# Antibody Fv variants against ribosomal protein bL28B

The starting design was an antibody Fv that sat mainly against the helices of large ribosomal subunit protein bL28B from Streptomyces coelicolor.

Target: MSAHCMLTGARPGFGNRISHSHRRTSRRFDPNIQTKRYWLPSENRHVRLRLSTKGIRTVDSIGVEAAVARIRARGVRI

Starting design: VH: QVQLVQSGAEVKKPGASVKVSCKASGYTFDDSFINWVRQAPGQGLEWMGEIIIDLSLTYYDEKFQGRVTMTRDTSISTAYMELSRLRSDDTAVYYCARIPYSKYYSMDYWGQGTTVTVSS VL: DIQMTQSPSFLSASVGDRVTITCRASQSVLSYLAWYQQKPEKAPKRLIYKATTLQSGVPSRFSGSGSGTEFTLTISSLQPEDFATYYCQQTLGVTLTFGQGTKLEIK

The two are predicted to dock like this:
Amino acid sequence: MSAHCMLTGARPGFGNRISHSHRRTSRRFDPNIQTKRYWLPSENRHVRLRLSTKGIRTVDSIGVEAAVARIRARGVRI
Amino acid sequence: QVQLVQSGAEVKKPGASVKVSCKASGYTFDDSFINWVRQAPGQGLEWMGEIIIDLSLTYYDEKFQGRVTMTRDTSISTAYMELSRLRSDDTAVYYCARIPYSKYYSMDYWGQGTTVTVSS
Amino acid sequence: DIQMTQSPSFLSASVGDRVTITCRASQSVLSYLAWYQQKPEKAPKRLIYKATTLQSGVPSRFSGSGSGTEFTLTISSLQPEDFATYYCQQTLGVTLTFGQGTKLEIK
Repeated sequence: MSAHCMLTGARPGFGNRISHSHRRTSRRFDPNIQTKRYWLPSENRHVRLRLSTKGIRTVDSIGVEAAVARIRARGVRI
Repeated sequence: QVQLVQSGAEVKKPGASVKVSCKASGYTFDDSFINWVRQAPGQGLEWMGEIIIDLSLTYYDEKFQGRVTMTRDTSISTAYMELSRLRSDDTAVYYCARIPYSKYYSMDYWGQGTTVTVSS
Repeated sequence: DIQMTQSPSFLSASVGDRVTITCRASQSVLSYLAWYQQKPEKAPKRLIYKATTLQSGVPSRFSGSGSGTEFTLTISSLQPEDFATYYCQQTLGVTLTFGQGTKLEIK
């Protein structure tokens, strides 16, 4: 069972992900993977998407139909 | 004022690579998608791919997969498109276009275009 | 990929005419459809997004309609500055495909 963003593949952060220098440490990891429920009109059903905070912003921007297409293109089942 | 300013015209030989830049201003660059669209002389618009800026996540048209690389440098609000193994039918005007984070997934602002000529 | 087919490919019309351009998708794109205007040697300009919503600053003589597989761009009273090439684009699929274009020329 993977706890990572379905849109991006990003995983919850477990501390500093940059291993070679603290000066190059990024605050760009997203530790917050949530499950959000969306209505998918083309398939007449709800879907549950595991998404990072940035993933949710992206899905809400492009819409669930376009987001599902991209998730499936990565090989992730919905 | 939203603005996308692209690098200047390029003349290349077959087999070379070209890297076109697209500098954004007037908005939060990280909250956007940059798309690349080309247009051969006398032809229609052809979508090449997009990059989701804050994620550095790319999607390419299958036609260009393996030859195109789309990148960005958020510190200077600039997107890049590099096309390798150029051939004469890659001669075109190359545009960058913004899709903002909004409910309106389509290209609202376009760069001025960069002419790339590939000839032997 | 979702194919987008515009008709007509070429249209000749007079100032004041009502002009209709259609765009058909090979499968439903819901309302993920935009219309662009392109004048010679210039970048495209967005006219309509979300199939029916007029871009700010675009004259009200332009309108879009349709959903699913069939879409229409209408110019209610053609003006001299409207002679251009028009493109539809779907943005539902992973590949954001354009129609082949409709060149609108003065009669």

Structures and the effects of substitutions were all predicted by computation, not measured. Numbering is sequential along each chain, with binder residues marked HC (heavy chain) or LC (light chain) and target residues left unmarked.

At one end of the site, HC D31 and HC D54 formed salt bridges with R57. In the middle, HC F33, HC Y101 and HC Y105 together covered T58, S61 and I62. Farther along, LC Y32 and LC L92 lay against E65 and A66, and both chains converged on R70.

## 1. HC position 59

Changing Y to E at position 59 was predicted to weaken binding. The tyrosine had rested against R70, whereas glutamate found no steady partner despite its complementary charge. The salt bridge from HC E50 to R70 also disappeared.

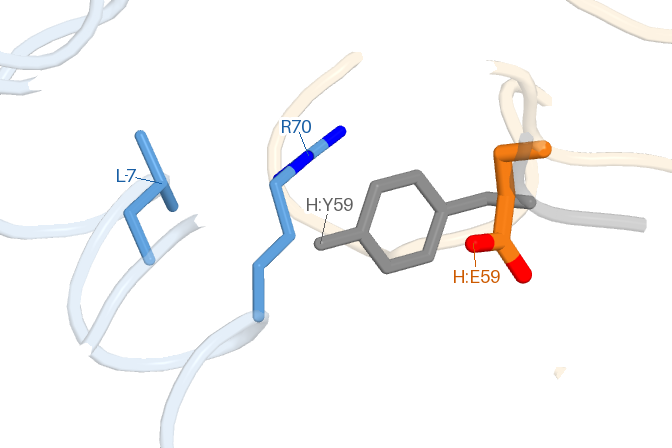
HC Y (gray) to E (orange) at position 59, with target L7 and R70 (blue). The close-ups each come from a single predicted structure, whose polar contacts are dashed; the text follows the consensus of the predictions, so the two can differ.

## 2. HC position 101

Y to F at position 101 left predicted affinity about level. The ring stayed against R57 but lost its S61 contact and the hydrogen bond to T58, suggesting that the hydroxyl was dispensable.

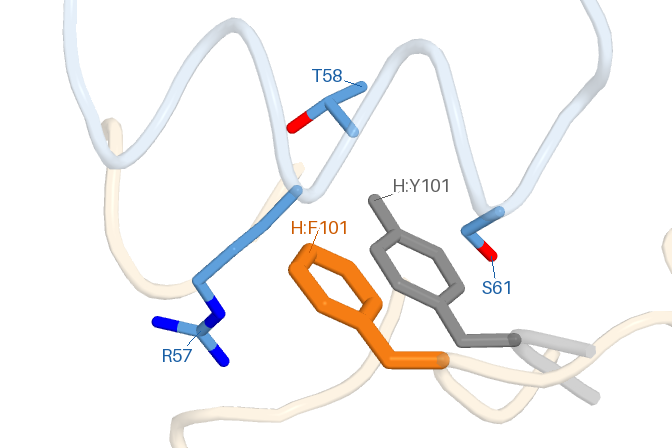
HC Y to F at position 101, with target R57, T58 and S61.

## 3. HC position 54

With D to Y at position 54, the design came out slightly behind in the prediction. Tyrosine kept the K54 contact and lay against R57, but this packing may not have repaid the lost salt bridge.

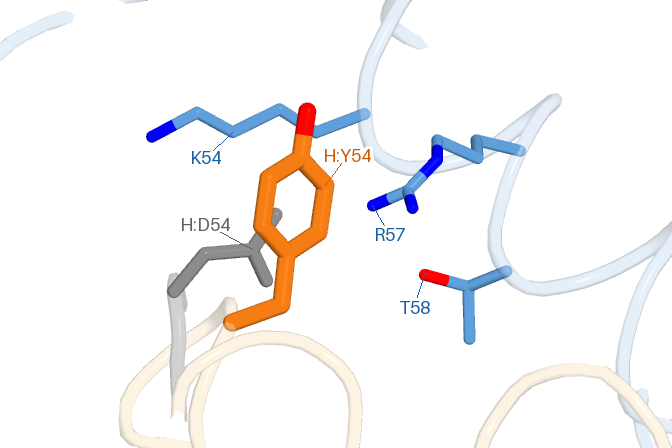
HC D to Y at position 54, with target K54, R57 and T58.

## 4. LC position 30

L to N at position 30 made no appreciable difference to predicted binding. Leucine had leaned on E65, which asparagine only grazed, so this contact appeared to matter little. The starting design remained the parent sequence.

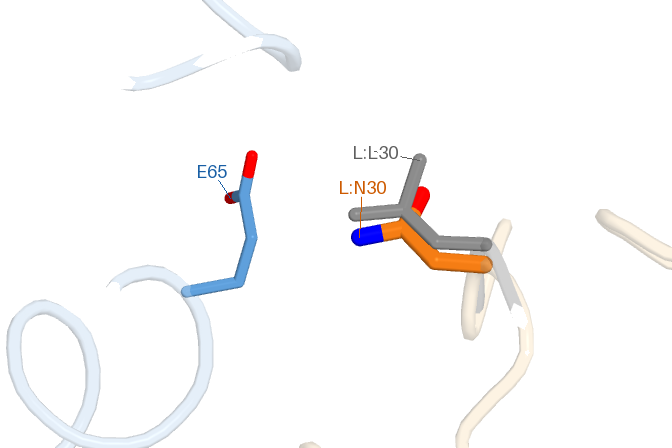
LC L to N at position 30, with target E65.

## 5. LC position 96

L to M at position 96, in CDR-L3, was predicted to strengthen binding and entered the parent sequence. Neither side chain did more than brush R70, but HC Y105 gained packing against A66, and LC T91 a backbone hydrogen bond to R70. The flexible methionine may have helped indirectly by letting its neighbors settle.

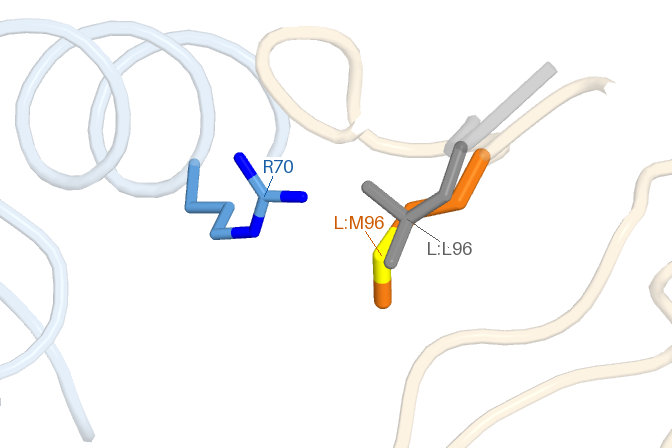
LC L to M at position 96, with target R70.

## 6. HC position 55

After L to I at position 55, predicted affinity held steady, and leucine was retained. Isoleucine, similar in size and hydrophobicity, preserved the contacts with T8 and K54. An added backbone hydrogen bond to S26 brought no net benefit.

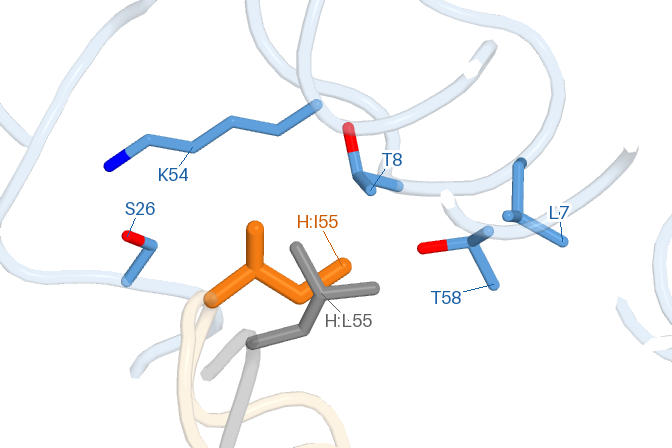
HC L to I at position 55, with target T8, S26 and K54.

## 7. LC position 32

Y to N at position 32 was predicted to destabilize the complex greatly. Tyrosine had spanned I62, E65 and A66 and hydrogen-bonded to the backbones of I62 and A66. Asparagine scarcely reached I62 and was probably too short to cover this surface. HC F33 also lost its hold on T58 and I62.

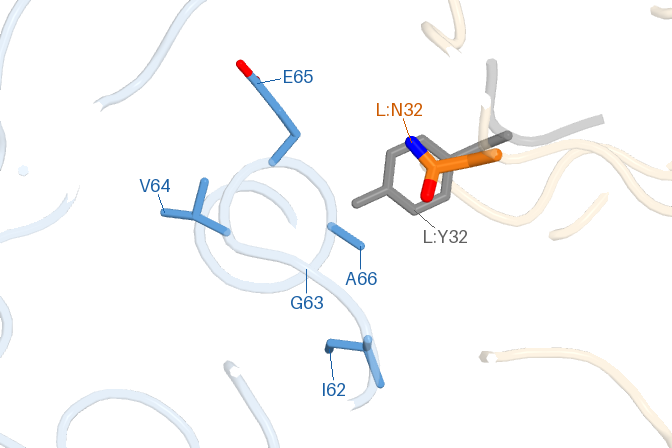
LC Y to N at position 32, with target I62 through A66.

## 8. HC position 54

The variant with D to W at position 54 was predicted to bind slightly more tightly and became the parent sequence. In the preceding parent, aspartate had formed its salt bridge with K54. Tryptophan instead spread across K54, R57 and T58, with a hydrogen bond to T58 and a backbone hydrogen bond to K54. These contacts may have offset the lost charge, although the tyrosine in step 3 suggested that an aromatic ring alone was insufficient.

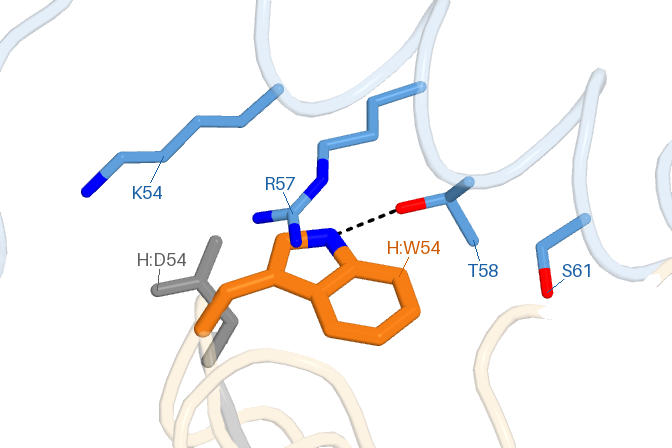
HC D to W at position 54, with target K54, R57, T58 and S61.

## 9. HC position 103

K to R at position 103 was neutral in the prediction and was not kept. Both positively charged side chains merely skimmed D60 and S61, consistent with a peripheral role.

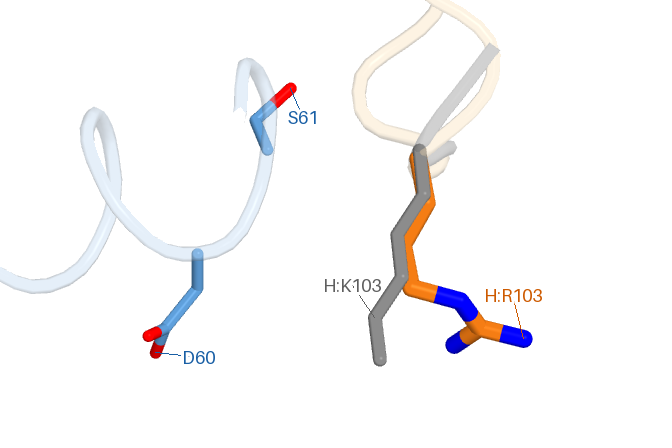
HC K to R at position 103, with target D60 and S61.

## 10. LC position 92

With L to Q at position 92, predicted affinity fell. Leucine had pressed against E65 and A66 and made a backbone hydrogen bond to R70, while the polar glutamine kept only faint contact with the first two. The binder shifted, and HC Y105 lost its contacts with I62 and R70.

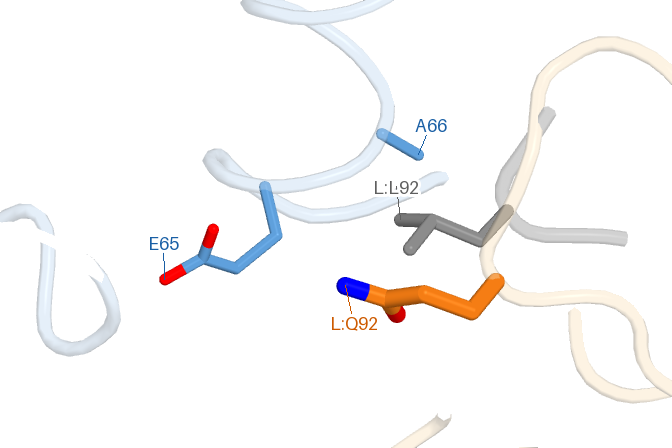
LC L to Q at position 92, with target E65 and A66.

## 11. LC position 92

L to F at position 92 came out far behind in the prediction. Phenylalanine retained the E65 contact and the backbone bond to R70, but not the packing against A66. The Fv moved, and the salt bridge from HC D31 to R57 broke. Together with step 10, this suggested that leucine's shape mattered as well as its hydrophobicity.

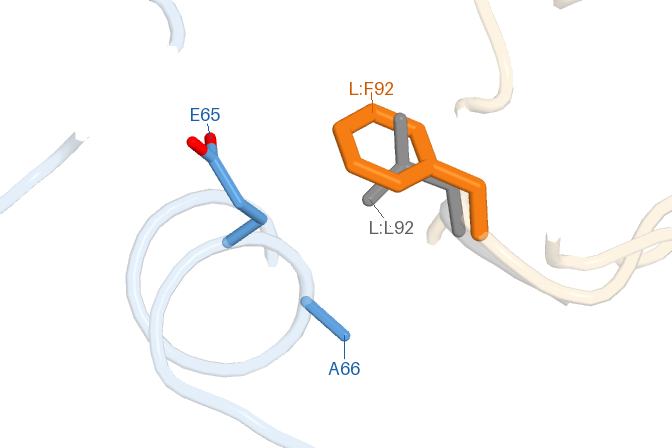
LC L to F at position 92, with target E65 and A66.

## 12. HC position 33

F to N at position 33 lowered predicted affinity sharply. The ring had covered S61 and I62, whereas asparagine made only glancing contact with I62. The binder repositioned, and HC W54 came away from R57 and T58, so the ring probably helped seat neighboring CDR-H2 as well.

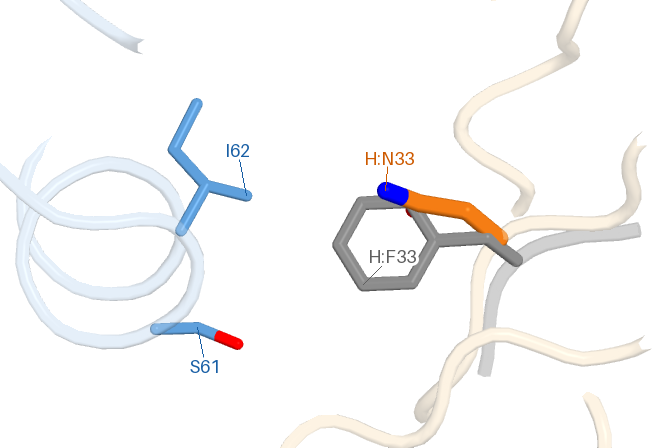
HC F to N at position 33, with target S61 and I62.

## 13. HC position 57

L to Q at position 57 left predicted binding essentially unchanged and was not carried forward. Leucine had hardly touched L7 and T8 in a target loop. Glutamine settled against T8, to no evident advantage.

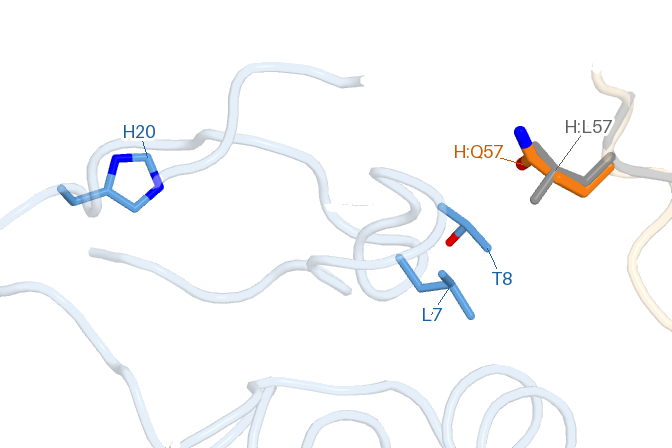
HC L to Q at position 57, with target L7, T8 and H20.

## 14. HC position 55

L to M at position 55 was predicted to stabilize the complex slightly and joined the parent sequence. Methionine kept the K54 contact but gave up T8, while HC W54 gained a hydrogen bond to the K54 backbone. That bond had also appeared in the neutral steps 9 and 13, so the contacts did not clearly explain the gain.

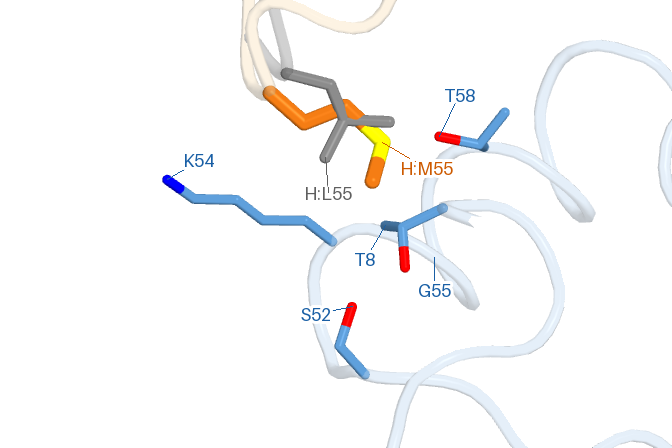
HC L to M at position 55, with target T8, K54 and T58.

## 15. HC position 54

W to P at position 54 came out about even in the prediction, and tryptophan stayed. Proline lost the packing against K54, R57, T58 and S61, keeping only the backbone hydrogen bond to K54. Broad side-chain coverage therefore seemed unnecessary, and backbone placement may have mattered more.

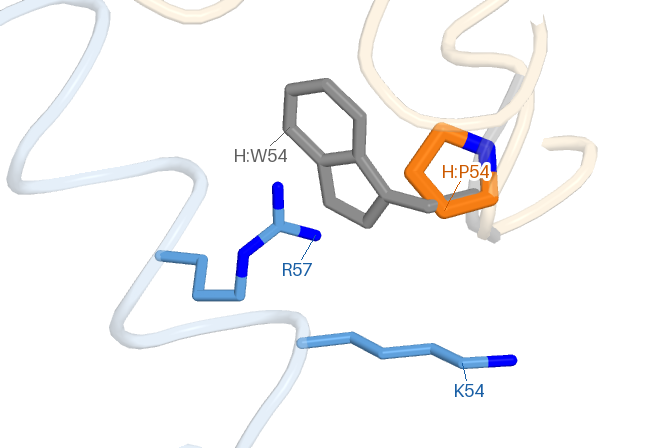
HC W to P at position 54, with the old binder laid onto the new pose beside target K54 and R57.

## Final design and target preferences

The best design combined L to M at LC position 96, D to W at HC position 54 and L to M at HC position 55. It came out far ahead of the start in the prediction, with a confidently modelled interface.

Final design: VH: QVQLVQSGAEVKKPGASVKVSCKASGYTFDDSFINWVRQAPGQGLEWMGEIIIWMSLTYYDEKFQGRVTMTRDTSISTAYMELSRLRSDDTAVYYCARIPYSKYYSMDYWGQGTTVTVSS VL: DIQMTQSPSFLSASVGDRVTITCRASQSVLSYLAWYQQKPEKAPKRLIYKATTLQSGVPSRFSGSGSGTEFTLTISSLQPEDFATYYCQQTLGVTMTFGQGTKLEIK

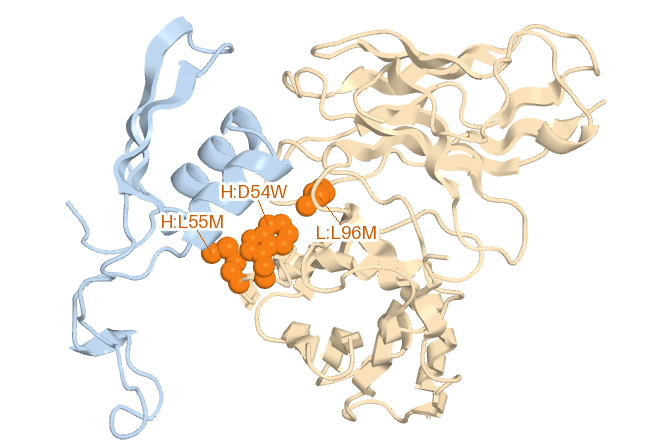
The final complex, with the target pale blue, the binder pale orange and side chains differing from the start as orange spheres.

The predictions favored aromatic side chains at HC 33 and LC 32 over the helical surface from S61 to A66, and leucine at LC 92 against E65 and A66. Around R70, they favored tyrosine at HC 59 and methionine at LC 96. HC Y105 and the CDR-L3 backbone also held R70, and HC D31 paired with R57, though these contributions were not tested separately.

Near K54, the predictions slightly preferred methionine at HC 55 and tryptophan at HC 54, where proline did about as well. LC 30, HC 57, HC 101 and HC 103 each tolerated the one substitution tried. The predictions argued against asparagine in place of HC F33 or LC Y32, against glutamine or a bulky ring at LC 92, and against trading the ring of HC Y59 for a negative charge.